# Side-chain chemistry of a minibinder against a glutathione S-transferase

The site on this glutathione S-transferase from Betaproteobacteria posed a problem of mixed chemistry. Small hydrophobic side chains lay among charged ones and exposed backbone, so a binder had to cover nonpolar patches while compensating polar groups for the water they lost.

Target sequence: MHIRFYHAPDANCCERLLWILDYKRVTYERIDVGLTHVGEHVTRHSPFARVPLMEVNGIALSESMAMAEFIEEIAPNPPLQYTEAFARAQVREICEAVNSSIHPQQNSSTVRYYHPEWSKEEMQPVRANWLRLNLQKLQGRLWLGSQFAVGKQFTMADIFVSIIYRKALDLGVQVSDLPEYEQYWKFLMSDETISGSCPVAP

Starting minibinder, 75 residues: SERLEYQVDLIWPLLNYAEKEKLEEALAAFREDPKSKERAAKVEAVLREIVEGEDDEQILAFAYELIRVVRDLAS

A model of the two together, with the target as the first chain:
């Protein structure tokens, strides 16, 4: 099985998959679309987001959640998902809250579409406030009985949640607005197995 | 060229007004002499300004592909 993973630096959805691939120690070829002159290939195979894109034996797969589930199936250990059906659904529910309800609405291309008169500087506080408000809403669903996002172990839900928290900080959200997320981040970073594969600097 | 205009059409709706203005100025000059490496470099400079600090997957992918197309035409 030959896996090629197409990514751009700082792209949040790409960071999710880099962490998963590296955590599971999956062998893959990493292709940076800004360095390798393969951007035309990416735009042809991914009509919506263009990256992340994964090729498996030359056949394209898009969408970070579909990739995450595929990787879990081909490399089940170390696990990033549960075996019990309802626990699996709860992990997917949190991942899809990030992937469908929070992340897309603040993409800079989305904000530019609705407010093409705004500069990057004018967009940033609006994007930051969207993330702050929605992470505050999501918080009530997290850390119920453990320090992990869902249940009692590290799953892909932790990857999706912690990475979008870090994006909120990068956009200017204050730690003081999300102190439980900062405690959570520090908890994850204290585990060498979890943090050793994380693409985002502590 | 048709290759150039196709890639411009892909990124155009994702840009703000100021980005469109800068890119159109550089593209207009490049279209007049597509073999000019100097004019190609100016289009690339605008696109690299757009991608600086950018985290949007579509903008990044389309901008890098347009840079590649401009370089190829001027080579």
């Amino acid at each position: 099985m030959h896996i090629r993973f197409y990514h751009a630096p700082d792209a949040n959805c790409c960071e999710r998959l880099l962490w998963i691939l590296d955590y599971k120690r999956v062998t893959y070829e990493r292709i940076d679309v800004g360095l390798t002159h393969v951007g035309e290939h990416v735009t042809r195979h991914s009509p919506f987001a263009r990256v992340p894109l994964m090729e498996v034996n030359g056949i394209a797969l898009s969408e970070s959640m579909a990739m995450a589930e595929f990787i879990e199936e081909i490399a089940p250990n170390p696990p990033l998902q549960y075996t019990e059906a309802f626990a699996r659904a709860q992990v997917r529910e949190i991942c899809e809250a990030v992937n469908s309800s929070i992340h897309p609405q603040q993409n800079s291309s989305t904000v530019r579409y609705y407010h093409p008169e705004w500069s990057k500087e004018e967009m940033q506080p609006v994007r930051a406030n969207w993330l702050r408000l929605n992470l505050q809403k999501l918080q009530g669903r997290l850390w119920l009985g453990s320090q992990f996002a869902v249940g009692k172990q590290f799953t892909m839900a932790d990857i999706f949640v912690s990475i979008i928290y870090r994006k909120a900080l990068d956009l200017g959200v204050q730690v003081s607005d999300l102190p439980e997320y900062e405690q959570y981040w520090k908890f994850l970073m204290s585990d060498e197995t979890i943090s050793g594969s994380c693409p985002v600097a502590p | 060229s048709e290759r150039l205009e196709y890639q411009v059409d892909l990124i155009w709706p994702l840009l703000n007004y100021a980005e469109k203005e800068k890119l159109e100025e550089a593209l207009a000059a490049f279209r007049e002499d597509p073999k000019s490496k100097e004019r190609a470099a100016k289009v690339e400079a605008v696109l690299r300004e757009i991608v600086e600090g950018e985290d949007d997957e579509q903008i990044l992918a389309f901008a890098y592909e347009l840079i590649r197309v401009v370089r190829d035409l001027a080579s």

All structures were computational predictions, and every outcome was calculated from the modelled interface rather than measured. Each mutant was made from, and compared with, the template, meaning the best design up to that point. Mutations always refer to the binder.

## Helix 4 and the residues leading into it

D56N replaced an aspartate that hydrogen-bonded to the backbone of target Ser108 and Ser109 and to the Ser109 side chain. By the model, the mutant was far less likely to bind. Asparagine kept only the side-chain bond, suggesting that this stretch of backbone needed a carboxylate.

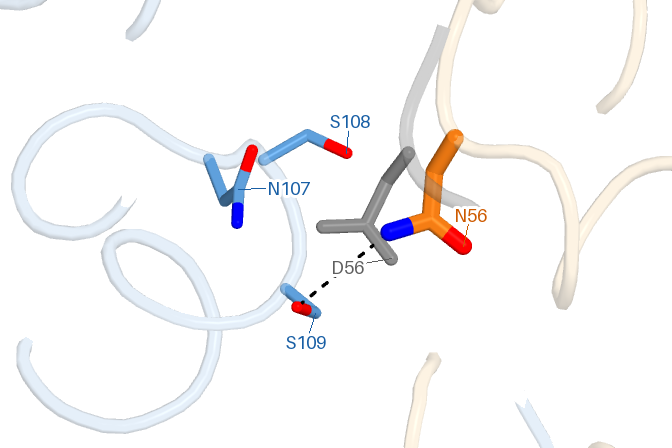
D56N beside target Asn107, Ser108 and Ser109, with the old side chain gray, the new one orange and target residues blue. Only one of the repeated predictions is pictured each time, with dashes for its possible hydrogen bonds; the description keeps to bonds found in a majority of the models.

E65G removed a glutamate that lay against target Gly39, Glu40 and Thr43. The predicted likelihood of binding hardly moved, and the template was kept. Glycine made no stable contact, but relief of repulsion from Glu40 may have offset the loss.

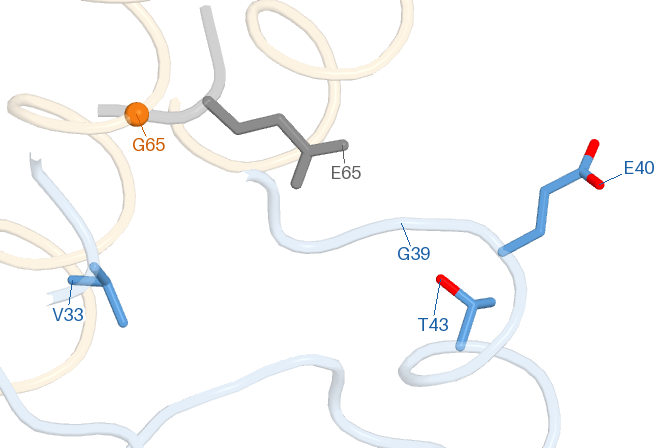
E65G near target Gly39, Glu40 and Thr43.

E57S and I59A shortened a glutamate lodged among target Ala11, Cys13 and Val51 and an isoleucine resting on target Ser109 and Arg112. Binding became less likely in the model. Serine held only Val51 and alanine had no lasting partner, so either truncation could have been responsible.

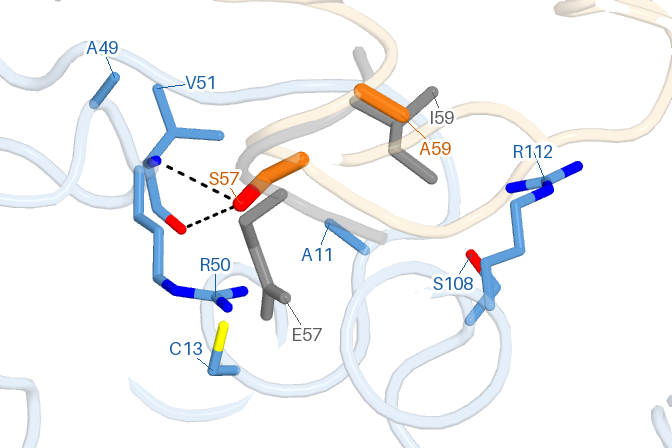
E57S and I59A with target Ala11, Cys13, Val51 and Arg112.

E49Y and E52R altered two residues whose backbones hydrogen-bonded to target Lys120. The model rated this mutant less likely to bind. Both bonds survived, so the contacts did not explain the result.

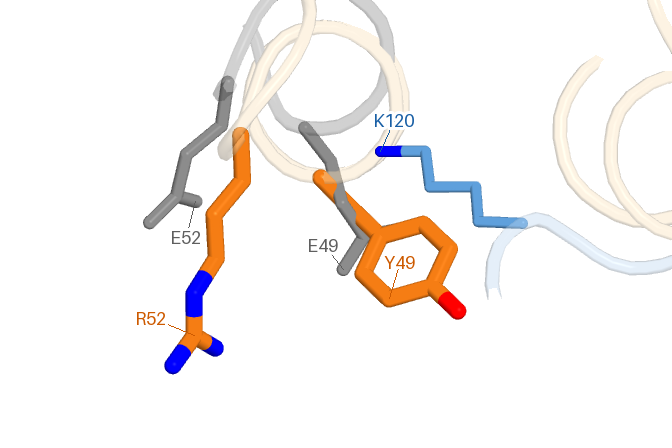
E49Y and E52R beside target Lys120.

V51E changed a valine that grazed target Lys120, and Y64Q a tyrosine covering target Val33 and Gly34. The pair lowered the predicted chance of binding. The new glutamate stayed peripheral, while glutamine bonded to the Gly34 backbone but left Val33, perhaps giving up useful nonpolar contact.

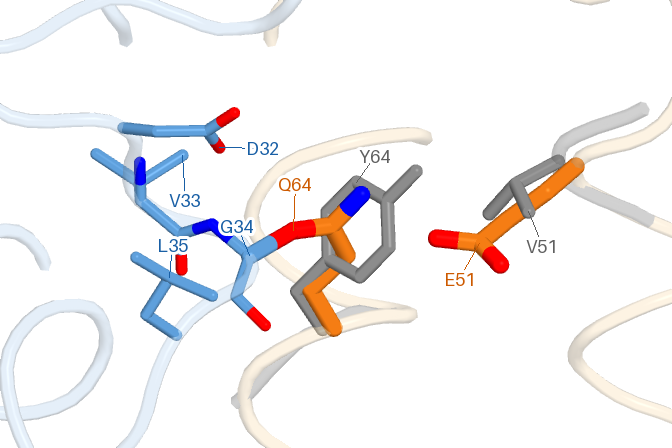
Y64Q and V51E, with target Val33, Gly34 and Leu35.

E54W replaced a glutamate bonded to target Ser108 and Arg112, and E57I the one bonded to the target Cys13 backbone. This mutant was far less likely to bind, by the model. It could not be placed reliably, so its contacts remained unknown.

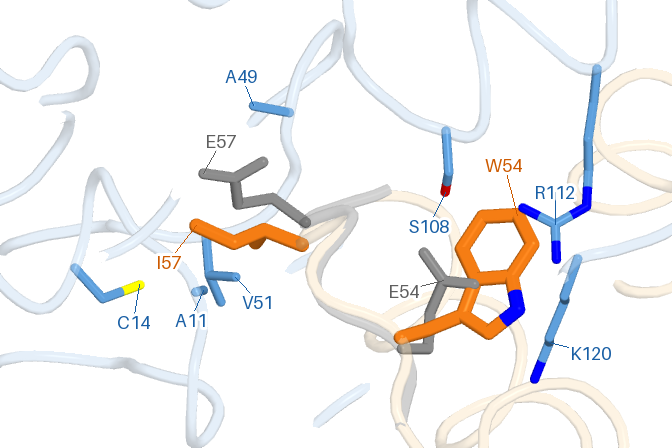
E54W and E57I laid onto the template's pose, near target Ala11, Val51, Ser108 and Arg112.

I59G was combined with Y64Q, affecting the packing against target Ser109 and Arg112 and against Val33 and Gly34. The computed likelihood of binding fell sharply. Glycine held no partner, glutamine touched only Gly34, and binder Glu57 lost its bond to target Cys13. Glycine may also have loosened the helix.

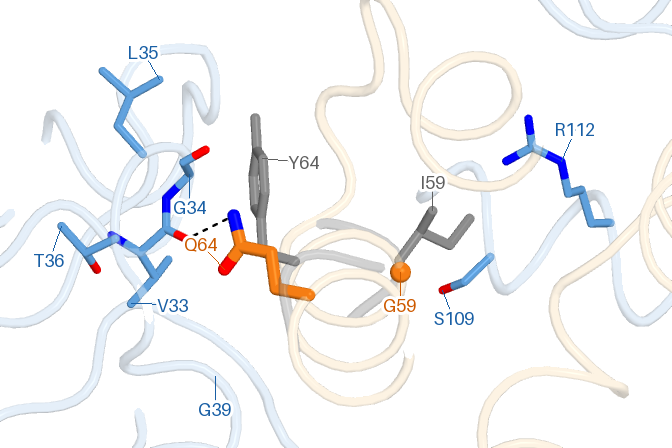
I59G and Y64Q with target Val33, Gly34, Ser109 and Arg112.

## The helix 4 face along target residues 33 to 51

E52Q changed a residue whose backbone met target Lys120, and F62L a ring resting on target Thr43. The model found the mutant more likely to bind, and it became the template. Gln52 kept the backbone bond, leucine settled against target Ala49, and binder Gln7 and Leu10 reached Thr43. Removing the ring possibly let helix 1 approach, although neither mutation was tested alone.

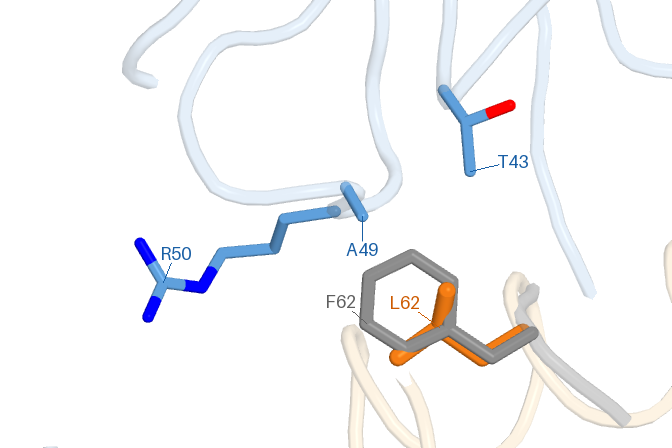
F62L among target Thr43, Ala49 and Arg50.

L62G and V69N replaced side chains touching target Ala49 and Glu40, respectively. Binding was predicted to be less likely. Glycine only brushed Ala49, asparagine found no consistent partner, and binder Gln7 lost target Glu40 and Thr43. Reduced packing or a less stable helix could have accounted for this.

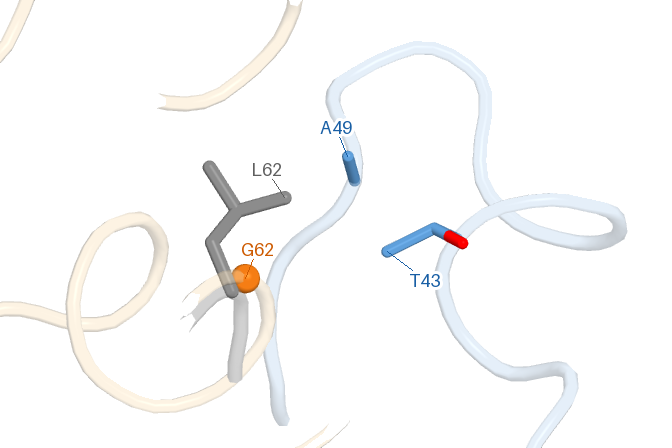
L62G beside target Thr43 and Ala49.

E57L removed a carboxylate that now bonded to target His103 and the backbone of Asn12 and Cys13, while R68V removed an arginine bonded to the backbone of target Val33 and Gly39. The mutant was much less likely to bind in the model. Leucine lay against target His7, Ala8, Val33 and Val51, and valine against His37. Packing apparently could not replace the hydrogen bonds.

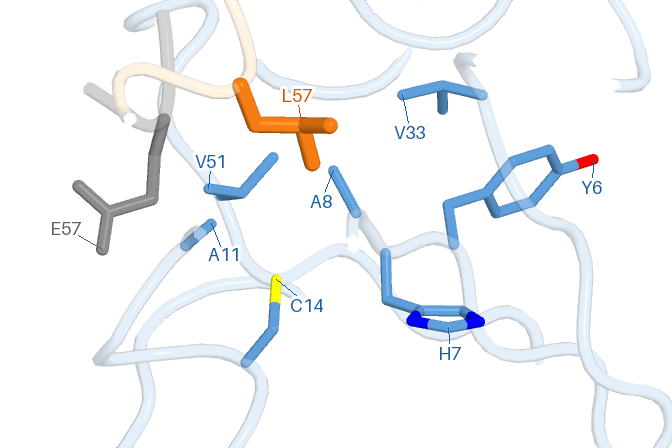
E57L among target His7, Ala8, Val33 and Val51.

R68D alone reversed the charge of that same backbone-bonded arginine. It made binding more likely, by the model, and was carried forward. Aspartate nestled against target His37 and Gly39 and bonded to the backbone of Val38 and Gly39. These last two begin a target helix, where free amide groups probably suited a short, negative side chain.

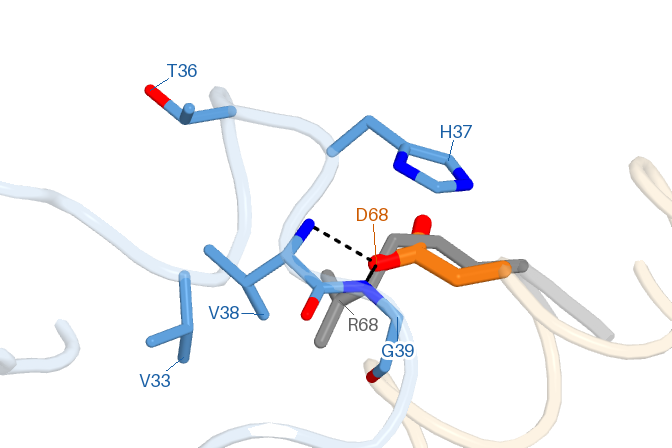
R68D beside target His37, Val38 and Gly39.

P13L changed a proline that skimmed target Tyr113, and D68Y replaced the newly installed aspartate. Modelled binding became far less likely. Leucine made no stable contact, tyrosine shifted to target Gly34, Thr36 and His37, and helix 1 lost target Thr43. Abandoning the start of the target helix was a plausible cause, though the proline may also have mattered.

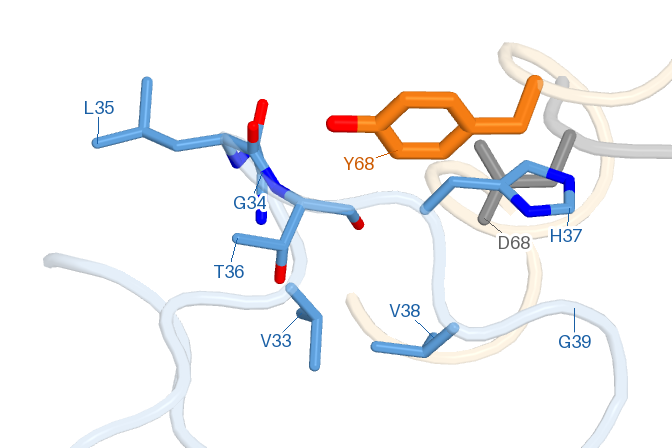
D68Y along target Val33 to Gly39.

L62S put a small polar residue where leucine had touched target Ala49. The model judged it about as likely to bind, and leucine was retained. Serine made little contact, but binder Tyr6 reached target Arg44 and binder Leu10 covered Ala49, perhaps compensating.

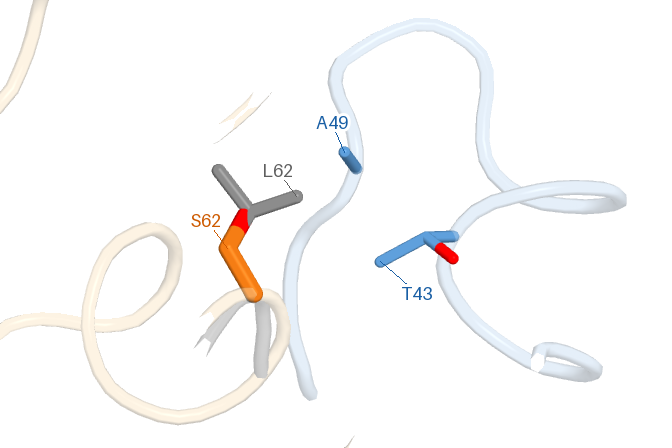
L62S near target Thr43 and Ala49.

## The acidic loop and the adjoining helix

D55Q neutralized an aspartate paired with target Arg127 and Lys167, while E57Y replaced the glutamate bonded to target Asn12, Cys13 and His103. Together they left the design far less likely to bind, by the model. Glutamine bonded to the target Asp10 backbone, and tyrosine kept only the Cys13 hydrogen bond. The lost salt bridges and the thinner bond network may both have contributed.

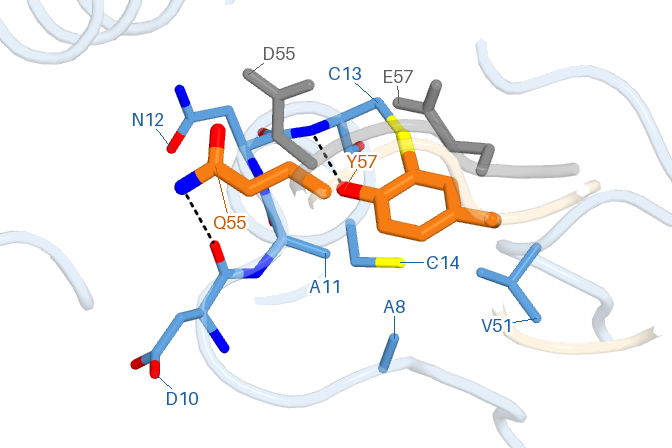
D55Q and E57Y with target Asp10, Asn12, Cys13 and Val51.

L62M changed the leucine on target Ala49, and E65G removed a glutamate that by now bonded to the backbone of target His41, Val42 and Thr43. The predicted chance of binding rose, and both mutations entered the template. Methionine stayed on Ala49 and glycine scarcely reached the target, while binder Tyr6, Leu10 and Leu14 gained target Arg44, Ala49 and Tyr113, respectively. The binder may have seated better overall, but the credit could not be divided.

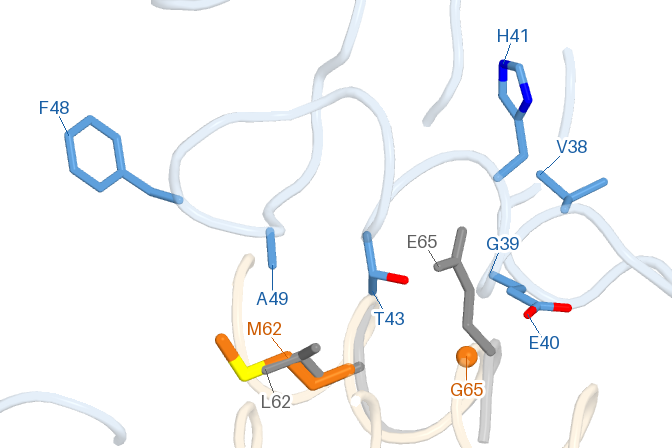
L62M and E65G with target Gly39, Glu40, Thr43 and Ala49.

E54K reversed a charge paired with target Arg112 and Lys120, and D56S shortened the aspartate on target Ser108 and Ser109. The model made this mutant much less likely to bind. Lysine moved to target Asp170, serine kept only a backbone bond to Ser108, and binder Asp55 traded target Arg127 and Lys167 for Arg112. The loop had probably lost its match to this basic surface.

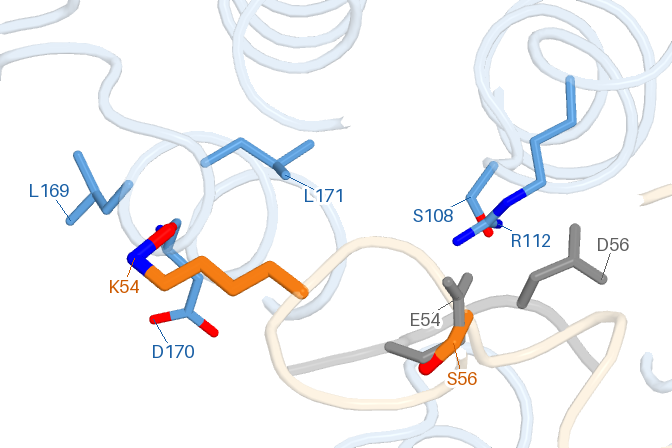
E54K and D56S, with the template laid onto the new pose, near target Ser108, Arg112 and Asp170.

## The whole interface

The best design carried E52Q, F62M, E65G and R68D. By the model, it was far more likely to bind than the start, and its interface was predicted with confidence.

Final sequence: SERLEYQVDLIWPLLNYAEKEKLEEALAAFREDPKSKERAAKVEAVLREIVQGEDDEQILAMAYGLIDVVRDLAS

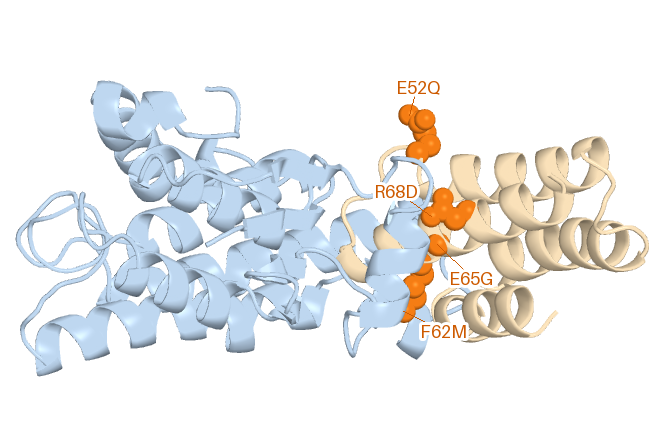
The final complex, with the target pale blue, the binder pale orange and side chains that differ from the start as orange spheres.

The predictions favored carboxylates facing target backbone: binder Asp56 at Ser108 and Ser109, Glu57 at Asn12 and Cys13, and Asp68 at His37 to Glu40. Single mutations supported positions 56 and 68, whereas position 57 was tested only in pairs. Paired mutants also favored keeping binder Glu54 and Asp55 opposite the target's arginines and lysines, Ile59 on target Ser109, and Tyr64 over target Val33 and Gly34.

Binder position 62 did well with leucine or methionine near target Ala49 but tolerated serine, and position 65 needed no side chain. The changes to avoid, according to the predictions, were neutralizing or reversing the loop charges at 54 to 56, replacing Glu57, placing valine or tyrosine at 68, and trimming the hydrophobic side chains at 59 and 64.